# Shaping a minibinder against the bacterial UPF0102 protein COV76_07635

The binder covers a surface of COV76_07635 made of strands, their adjoining loops and the edge of a helix. Aromatic rings, prolines and glycines offer places to pack, with charged side chains among and around them.

Target sequence: MTGSRSALGRRGEEAAARFLTRSGYRILERNVRVGRGEVDLIARQGGFICFVEVKSAPVGAAVPPEEHLSAGKRRQLVQLAARWLAARGLSEAPVRFDVAAVTLAEDQPPAVRLIPGAFDADGD

The starting binder is a helical protein of 93 residues: MIKVSPALEELFRAVLERSPTFRAMYEAIEEERHRRRYLRQIERALRRMDPRQRKEFLDAMAEEPPGSPPGDGDGKGEIDELLRRYVEDIRRR

Folding the sequences together gives this model.
């Protein structure tokens, strides 16, 4: 039960975290539980607080663009972000929702594509 | 196509020249379309802010990483001036 998602997802999240750090993000929290939901990475970058969704896939799989994220998932992330911010007195902070698309290969380093602002705070 | 005002583009160029952190982020965005979206997100945020919030936001965006050589005051003054021009430009529209 606990191992199936975490093995592939953990590798992808680690690759994303390293890429984001090299790209000027300062990671605040990882695998953050907010109520019954979870946020993969929360970071600061360029004056924004960024809520980052990590999507991992093996080489050859399509990684959906920001328009392939379901409206329900986007709304969930916005709601989780609002709760996280409120708990810390940060409700006025500028926020951004990013996607880090990770391609995993057996014999190559992970490749990360960064899609900042994949959807706005309205979840659209 | 996503468009960004010329005044904002000038401001971003100045930040790119002065901020390794901002430059690292900008370079990490491989596709031009996503770079434009990133800049538009910054513009949308700035438009909703008051003057104090705008200055704090741009200071955070232009912040140098730890261990950088000491900055000169001229560079920060230039960004403050470009921000002032940008704010005046959006008020005229």
């Amino acid at each position: 039960m606990t191992g199936s998602r975490s093995a592939l997802g953990r590798r992808g999240e680690e690759a994303a975290a390293r890429f984001l750090t090299r790209s000027g993000y300062r990671i605040l929290e990882r695998n953050v539980r907010v109520g019954r939901g979870e946020v993969d990475l929360i970071a600061r970058q360029g004056g924004f607080i960024c809520f980052v969704e990590v999507k991992s896939a093996p080489v050859g799989a399509a990684v959906p663009p920001e328009e392939h994220l379901s409206a329900g998932k986007r709304r969930q992330l916005v709601q989780l972000a609002a709760r996280w911010l409120a708990a810390r007195g940060l409700s006025e902070a500028p926020v951004r929702f990013d996607v880090a698309a990770v391609t995993l290969a057996e014999d190559q380093p992970p490749a990360v594509r960064l899609i900042p602002g994949a959807f706005d705070a309205d979840g659209d | 196509m996503i468009k960004v005002s010329p005044a904002l583009e000038e401001l971003f160029r100045a930040v790119l020249e002065r901020s390794p952190t901002f430059r690292a982020m900008y370079e990490a965005i491989e596709e031009e379309r996503h770079r434009r979206r990133y800049l538009r997100q910054i513009e949308r945020a700035l438009r909703r802010m008051d003057p104090r919030q705008r200055k704090e936001f741009l200071d955070a965006m232009a912040e140098e990483p730890p261990g950088s050589p000491p900055g000169d005051g001229d560079g920060k003054g230039e960004i403050d001036e470009l921000l002032r021009r940008y704010v005046e430009d959006i008020r005229r529209r």

Its helix 2 lies against target F19, G24, Y25 and L114. Helix 3 runs across target F48, R96 and the stretch from I115 to D120, while helix 4 meets target G47, F48 and P94.

All structures and outcomes here come from a computational model and remain plausible predictions, untested by experiment. Each step mutates the parent, meaning the best design so far.

## Step 1: T21S/F22Q

T21S/F22Q outperforms the starting design in silico and becomes the parent. In helix 2, threonine rested on target G24, whereas the smaller serine only grazes S23 and G24. F22 had no stable partner, and glutamine lightly brushes target Q45 and G46. Binder R37 also settles against target G117. Replacing an idle hydrophobic ring may help, but the two effects cannot be separated.

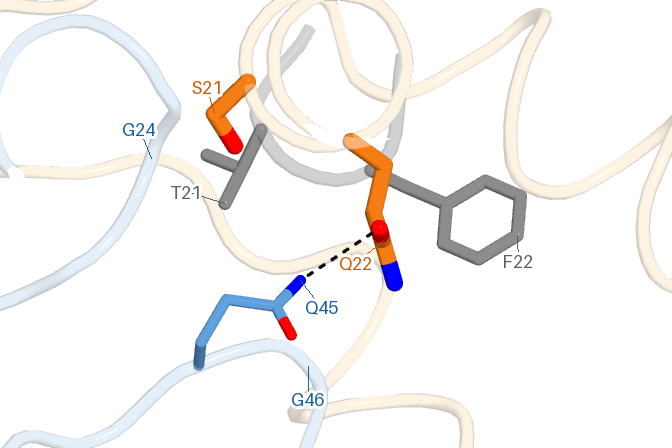
T21S/F22Q near target G24, Q45 and G46, with old side chains gray, new ones orange and target residues blue. Each close-up shows one of several predicted models, with close polar atoms joined by dashes; some don't hold up in repeat predictions, and the text doesn't count them.

## Step 2: Q22Y

Q22Y is expected to reduce affinity sharply, so glutamine stays. Tyrosine presses against target Q45 and G46, which glutamine only brushed. More contact need not mean a better fit: a rigid ring may crowd this spot.

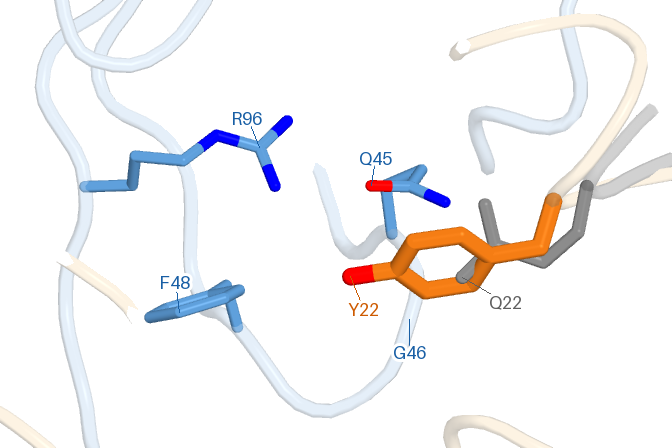
Q22Y with target Q45, G46, F48 and R96.

## Step 3: M61V/E64A

M61V/E64A underperforms badly in silico and is dropped. In the parent, M61 of helix 4 lies on target G46, and loop residue E64 has no lasting contact. The variant cannot be placed reliably on the target. Valine's shorter reach and weaker helix preference are possible causes, though E64A may contribute.

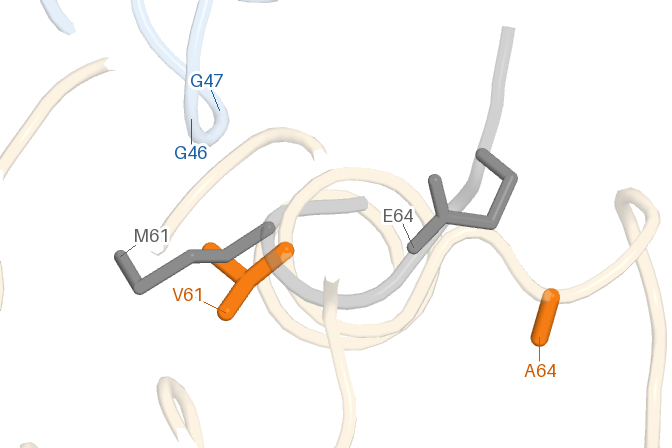
M61V/E64A with target G46 and G47.

## Step 4: Q53R

Q53R is expected to enhance affinity and is carried forward. Glutamine at this helix 4 position had no regular partner. Arginine, longer and positively charged, lies against target E92 and forms a salt bridge with it, which likely explains the gain.

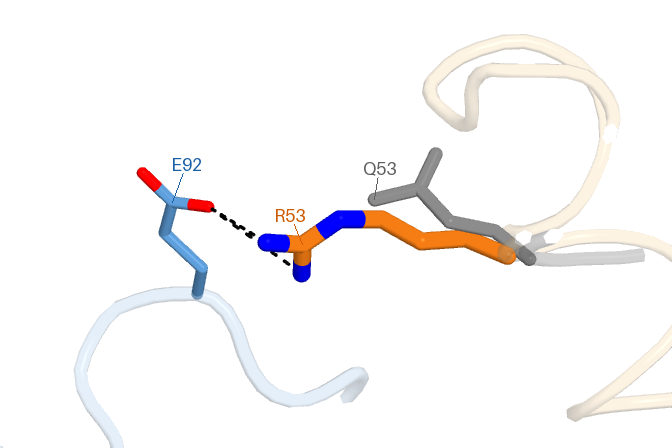
Q53R with target E92.

## Step 5: Q22F/I29A/Y38L/I42M

Q22F/I29A/Y38L/I42M is expected to hurt considerably, and the parent stands. F22 sits on target Q45 and G46, much as tyrosine did, and loop residue 29 still reaches target P116 as alanine.

In helix 3, Y38 hydrogen-bonded to target Q45 and covered R96 and P116, but leucine retains only R96. M42 skims target F48, where isoleucine packed. Binder M25 also leaves target L114, and binder Q41 leaves target R96 and G117. The central packing seems to loosen, with no single mutation clearly responsible.

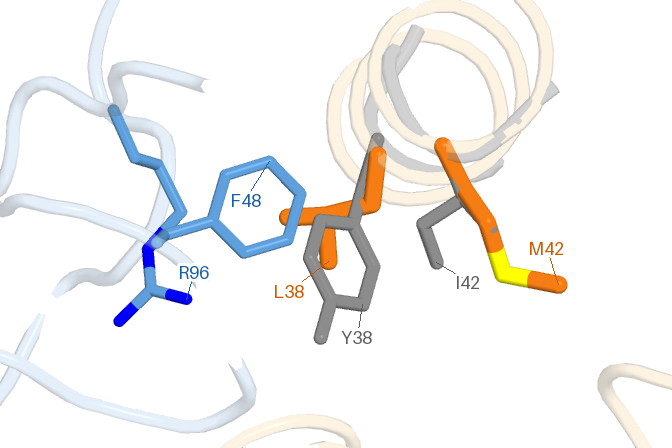
Y38L/I42M with target F48 and R96, the parent overlaid on the variant's pose.

## Step 6: Y38E/R53N

In silico, Y38E/R53N underperforms by a wide margin and is discarded. No dependable binding pose emerges. Glutamate lacks the ring that spanned target Q45, R96 and P116, and neutral asparagine cannot make the salt bridge to target E92. Either loss could matter.

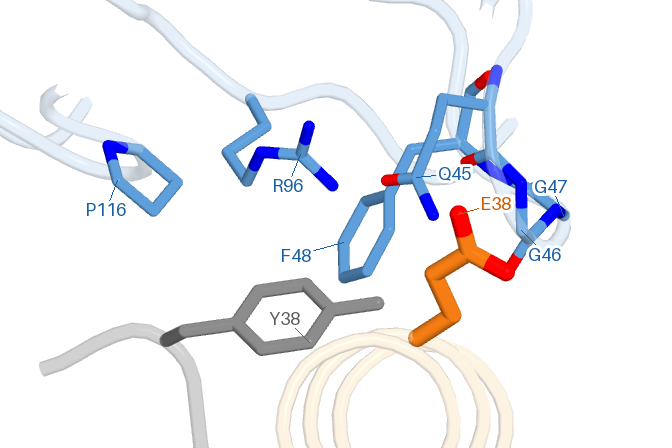
Y38E placed on the parent's pose, with target Q45, G46, G47, F48, R96 and P116.

## Step 7: Q22G/M25L

A large drop in affinity is predicted for Q22G/M25L, which is not kept. Leucine preserves methionine's packing on target Y25, Q45, L114 and P116. Glycine gives up the light touch on target Q45 and G46, and its flexibility may destabilize helix 2, making it the likelier cause.

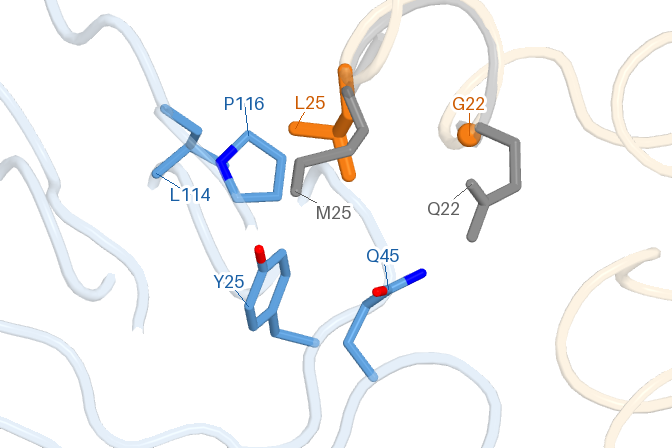
Q22G/M25L with target Y25, Q45, L114 and P116, the parent overlaid on the variant's pose.

## Step 8: R37K/Y38M/M49V/M61Q

R37K/Y38M/M49V/M61Q is expected to hurt severely and is set aside. In the parent, R37 grazes target P116 through A118, Y38 bonds to target Q45, M49 rests on target P94, and M61 covers target G46. The model finds no convincing placement for the variant. Positions 38 and 61 also changed in earlier setbacks, though never alone.

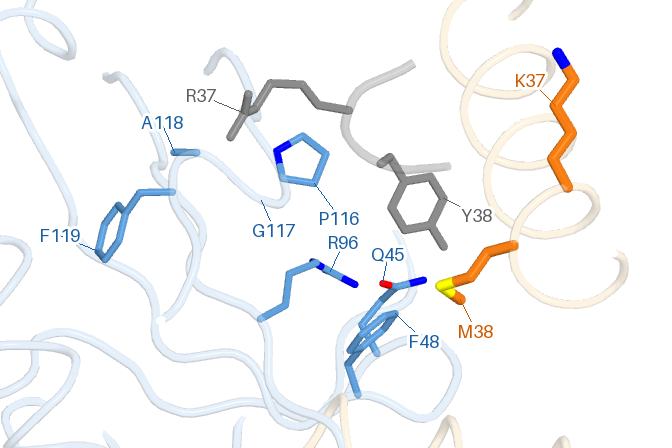
R37K/Y38M placed on the parent's pose, with target Q45, F48, R96, P116, G117, A118 and F119.

## Step 9: S21Q/I29V/R44K/R53I

S21Q/I29V/R44K/R53I underperforms in silico, leaving the parent in place. Several contacts look richer. Q21 packs on target G24, V29 adds target L114 to P116, K44 pairs with target D124 as well as D120, and binder Q22 hydrogen-bonds to target Q45. However, isoleucine at 53 forfeits the salt bridge to target E92, and binder Q41 leaves target R96. These losses may outweigh the gains.

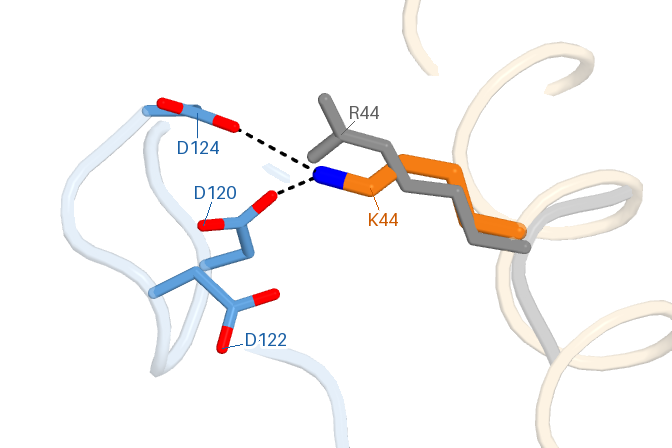
R44K with target D120, D122 and D124.

## Step 10: A28S/Q41S/M49I/L82A

A28S/Q41S/M49I/L82A outperforms the parent in silico and replaces it. In helix 2, serine keeps alanine's packing on target F19 and adds a hydrogen bond to target S23. S41 holds on to target R96 but not G117, I49 only skims target P94, and position 82 in helix 5 remains out of contact. Binder R53 stops packing on target E92. The new hydrogen bond is an appealing explanation, but A28S is not tested alone.

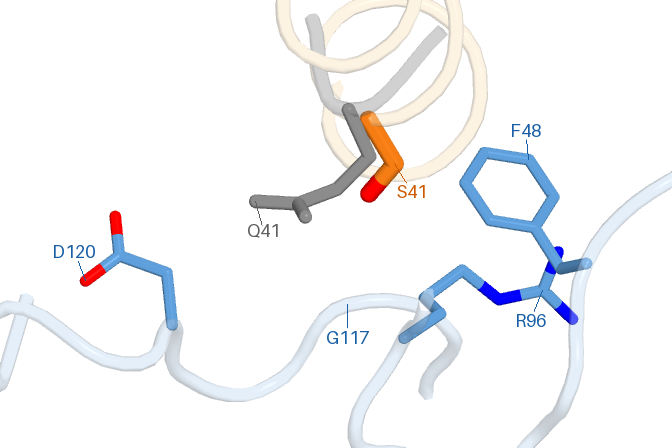
Q41S with target F48, R96, G117 and D120.

## Step 11: E31D

E31D is expected to reduce affinity greatly, so glutamate is retained. From its loop, E31 forms a salt bridge with target R113. Aspartate has the same charge but is one methylene shorter, and apparently cannot reach. Although binder R44 gains packing on target D120, helix 2 slips: A24 and the M25 backbone lose target S23, and S28 loses target F19.

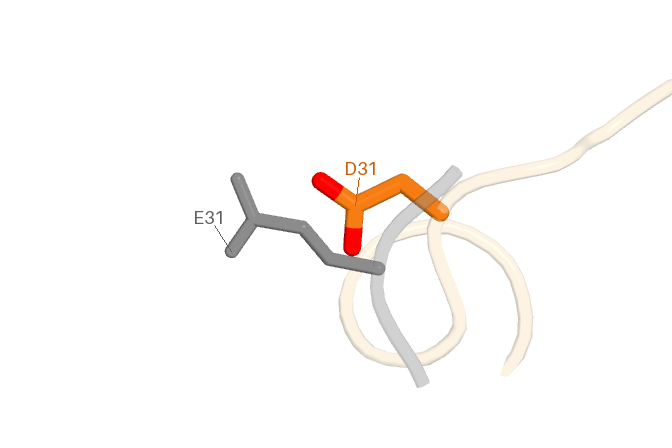
E31D with the parent overlaid on the variant's pose and no target residue near enough to draw.

## Step 12: I29Y/I42R

I29Y/I42R falls far below the parent in silico and goes no further. The isoleucines packed on target P116 and F48, respectively, and the variant has no trustworthy pose. Tyrosine may be too bulky, while arginine would put positive charge on a hydrophobic patch near target R96.

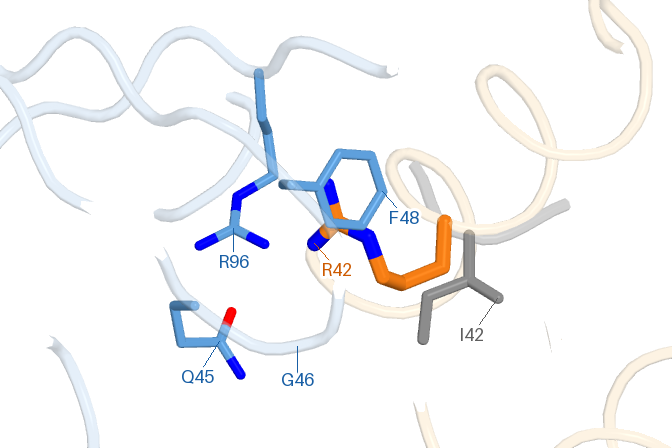
I42R placed on the parent's pose, with target Q45, G46, F48 and R96.

## Step 13: A24P/S28G

A24P/S28G is expected to hurt and is not adopted. P24 loses alanine's contact with target S23, and G28 loses both target F19 and S23. The M25 backbone bond to target S23 disappears, binder Y38 leaves target Q45, and binder E31 approaches the like-charged target E66. Proline and glycine both tend to disrupt helices, so helix 2 may be distorted.

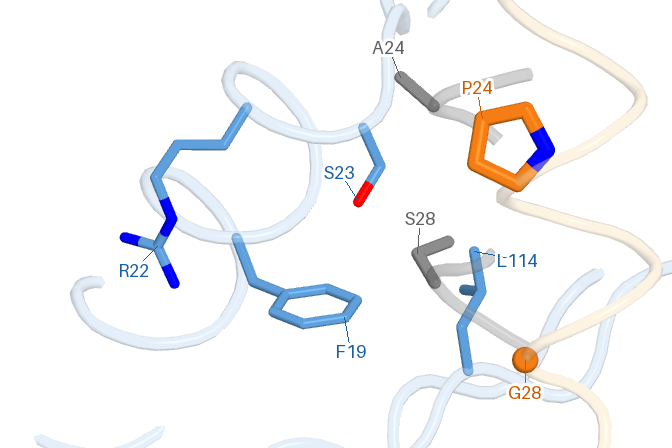
A24P/S28G with target F19, R22, S23 and L114.

## Step 14: D74E

D74E performs about as well as the parent in silico, so aspartate stays. Neither acid at this loop position engages the target. Binder A24 and the M25 backbone lose their hold on target S23 at no evident cost, which cautions against blaming other outcomes on those contacts alone.

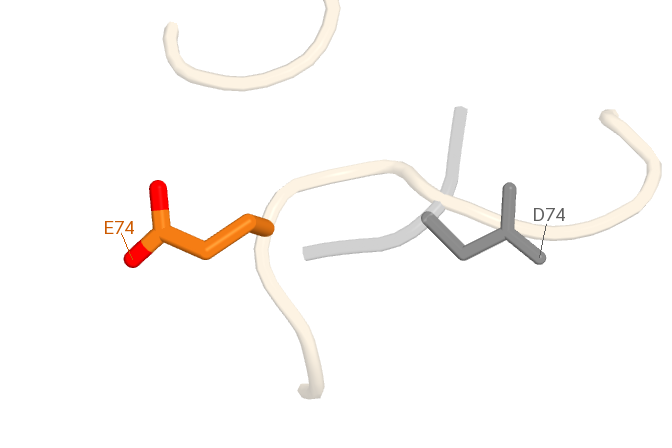
D74E with the parent overlaid on the variant's pose and no target residue within drawing range.

## Step 15: A62L/E64R

A62L/E64R is expected to reduce affinity and is left behind. Neither position, in helix 4 and the following loop, has a stable target contact before or after. Binder I49 gains packing on target P94, while binder A24, M25 and S28 lose their links to target S23. The effect seems indirect, and the contacts do not reveal its cause.

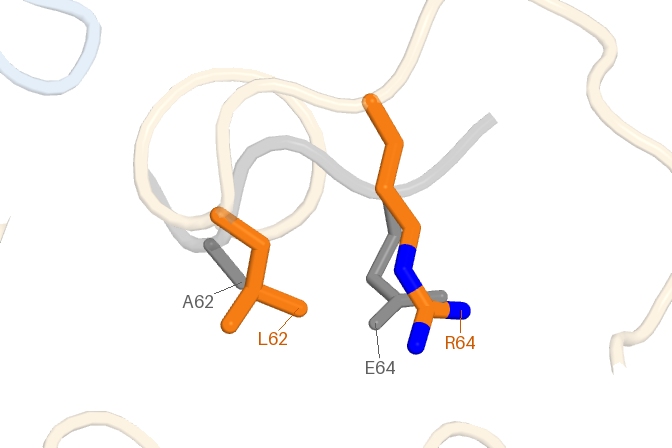
A62L/E64R, with no target residue close enough to show.

## Step 16: M25L

M25L roughly matches the parent in silico, and methionine is kept. Leucine still covers target Y25, Q45 and L114, but loses P116 and the backbone bond to S23. Among other shifts, binder S28 loses its bond to target S23, while binder R37 gains one to the backbone of target A118. This tolerance, although seen in a later parent, points to Q22G as the main problem in step 7.

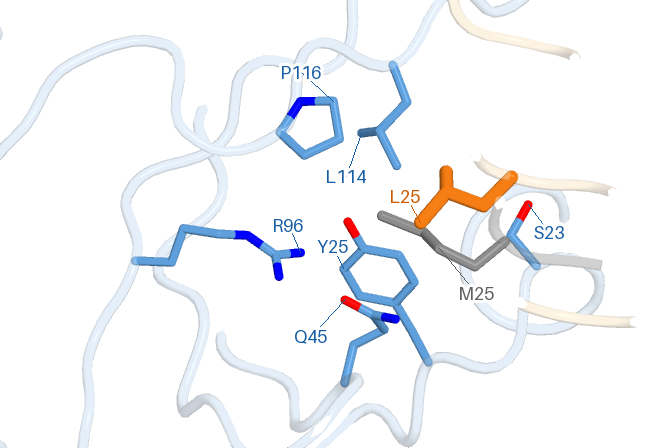
M25L with target S23, Y25, Q45, R96, L114 and P116.

## The final design

The best design comes from step 10 and carries T21S/F22Q/A28S/Q41S/M49I/Q53R/L82A. It far outperforms the start in silico, with a confidently modelled interface.

Final sequence: MIKVSPALEELFRAVLERSPSQRAMYESIEEERHRRRYLRSIERALRRIDPRRRKEFLDAMAEEPPGSPPGDGDGKGEIDEALRRYVEDIRRR

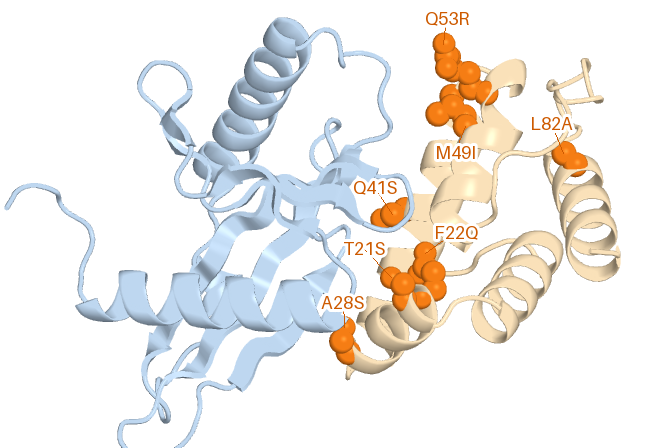
The final complex, with the target pale blue, the binder pale orange and side chains that differ from the start as orange spheres.

## What this target wants

The predictions favor a hydrophobic center. Binder M25, or leucine in its place, covers target Y25 and L114, and binder I29 meets target P116. Binder I42, A45 and F57 surround target F48, while binder M61 rests on target G46. Binder Y38 supplies a ring for target R96 and P116 and a hydroxyl for target Q45. Every variant replacing Y38, I42 or M61 fares much worse in silico, although each includes other mutations.

Around that center, the model favors charges with enough reach: glutamate at binder 31 for target R113, and arginine at binder 53, which gained a bridge to target E92 when introduced. Binder R44 and R48 pair with target D120 and D122. Small polar serine suits binder 28, beside target F19 and S23, and glutamine suits binder 22.

The predictions argue against an aromatic ring or glycine at 22, a shortened acid at 31, helix-breaking residues in helix 2, and probably new charges in the packed center.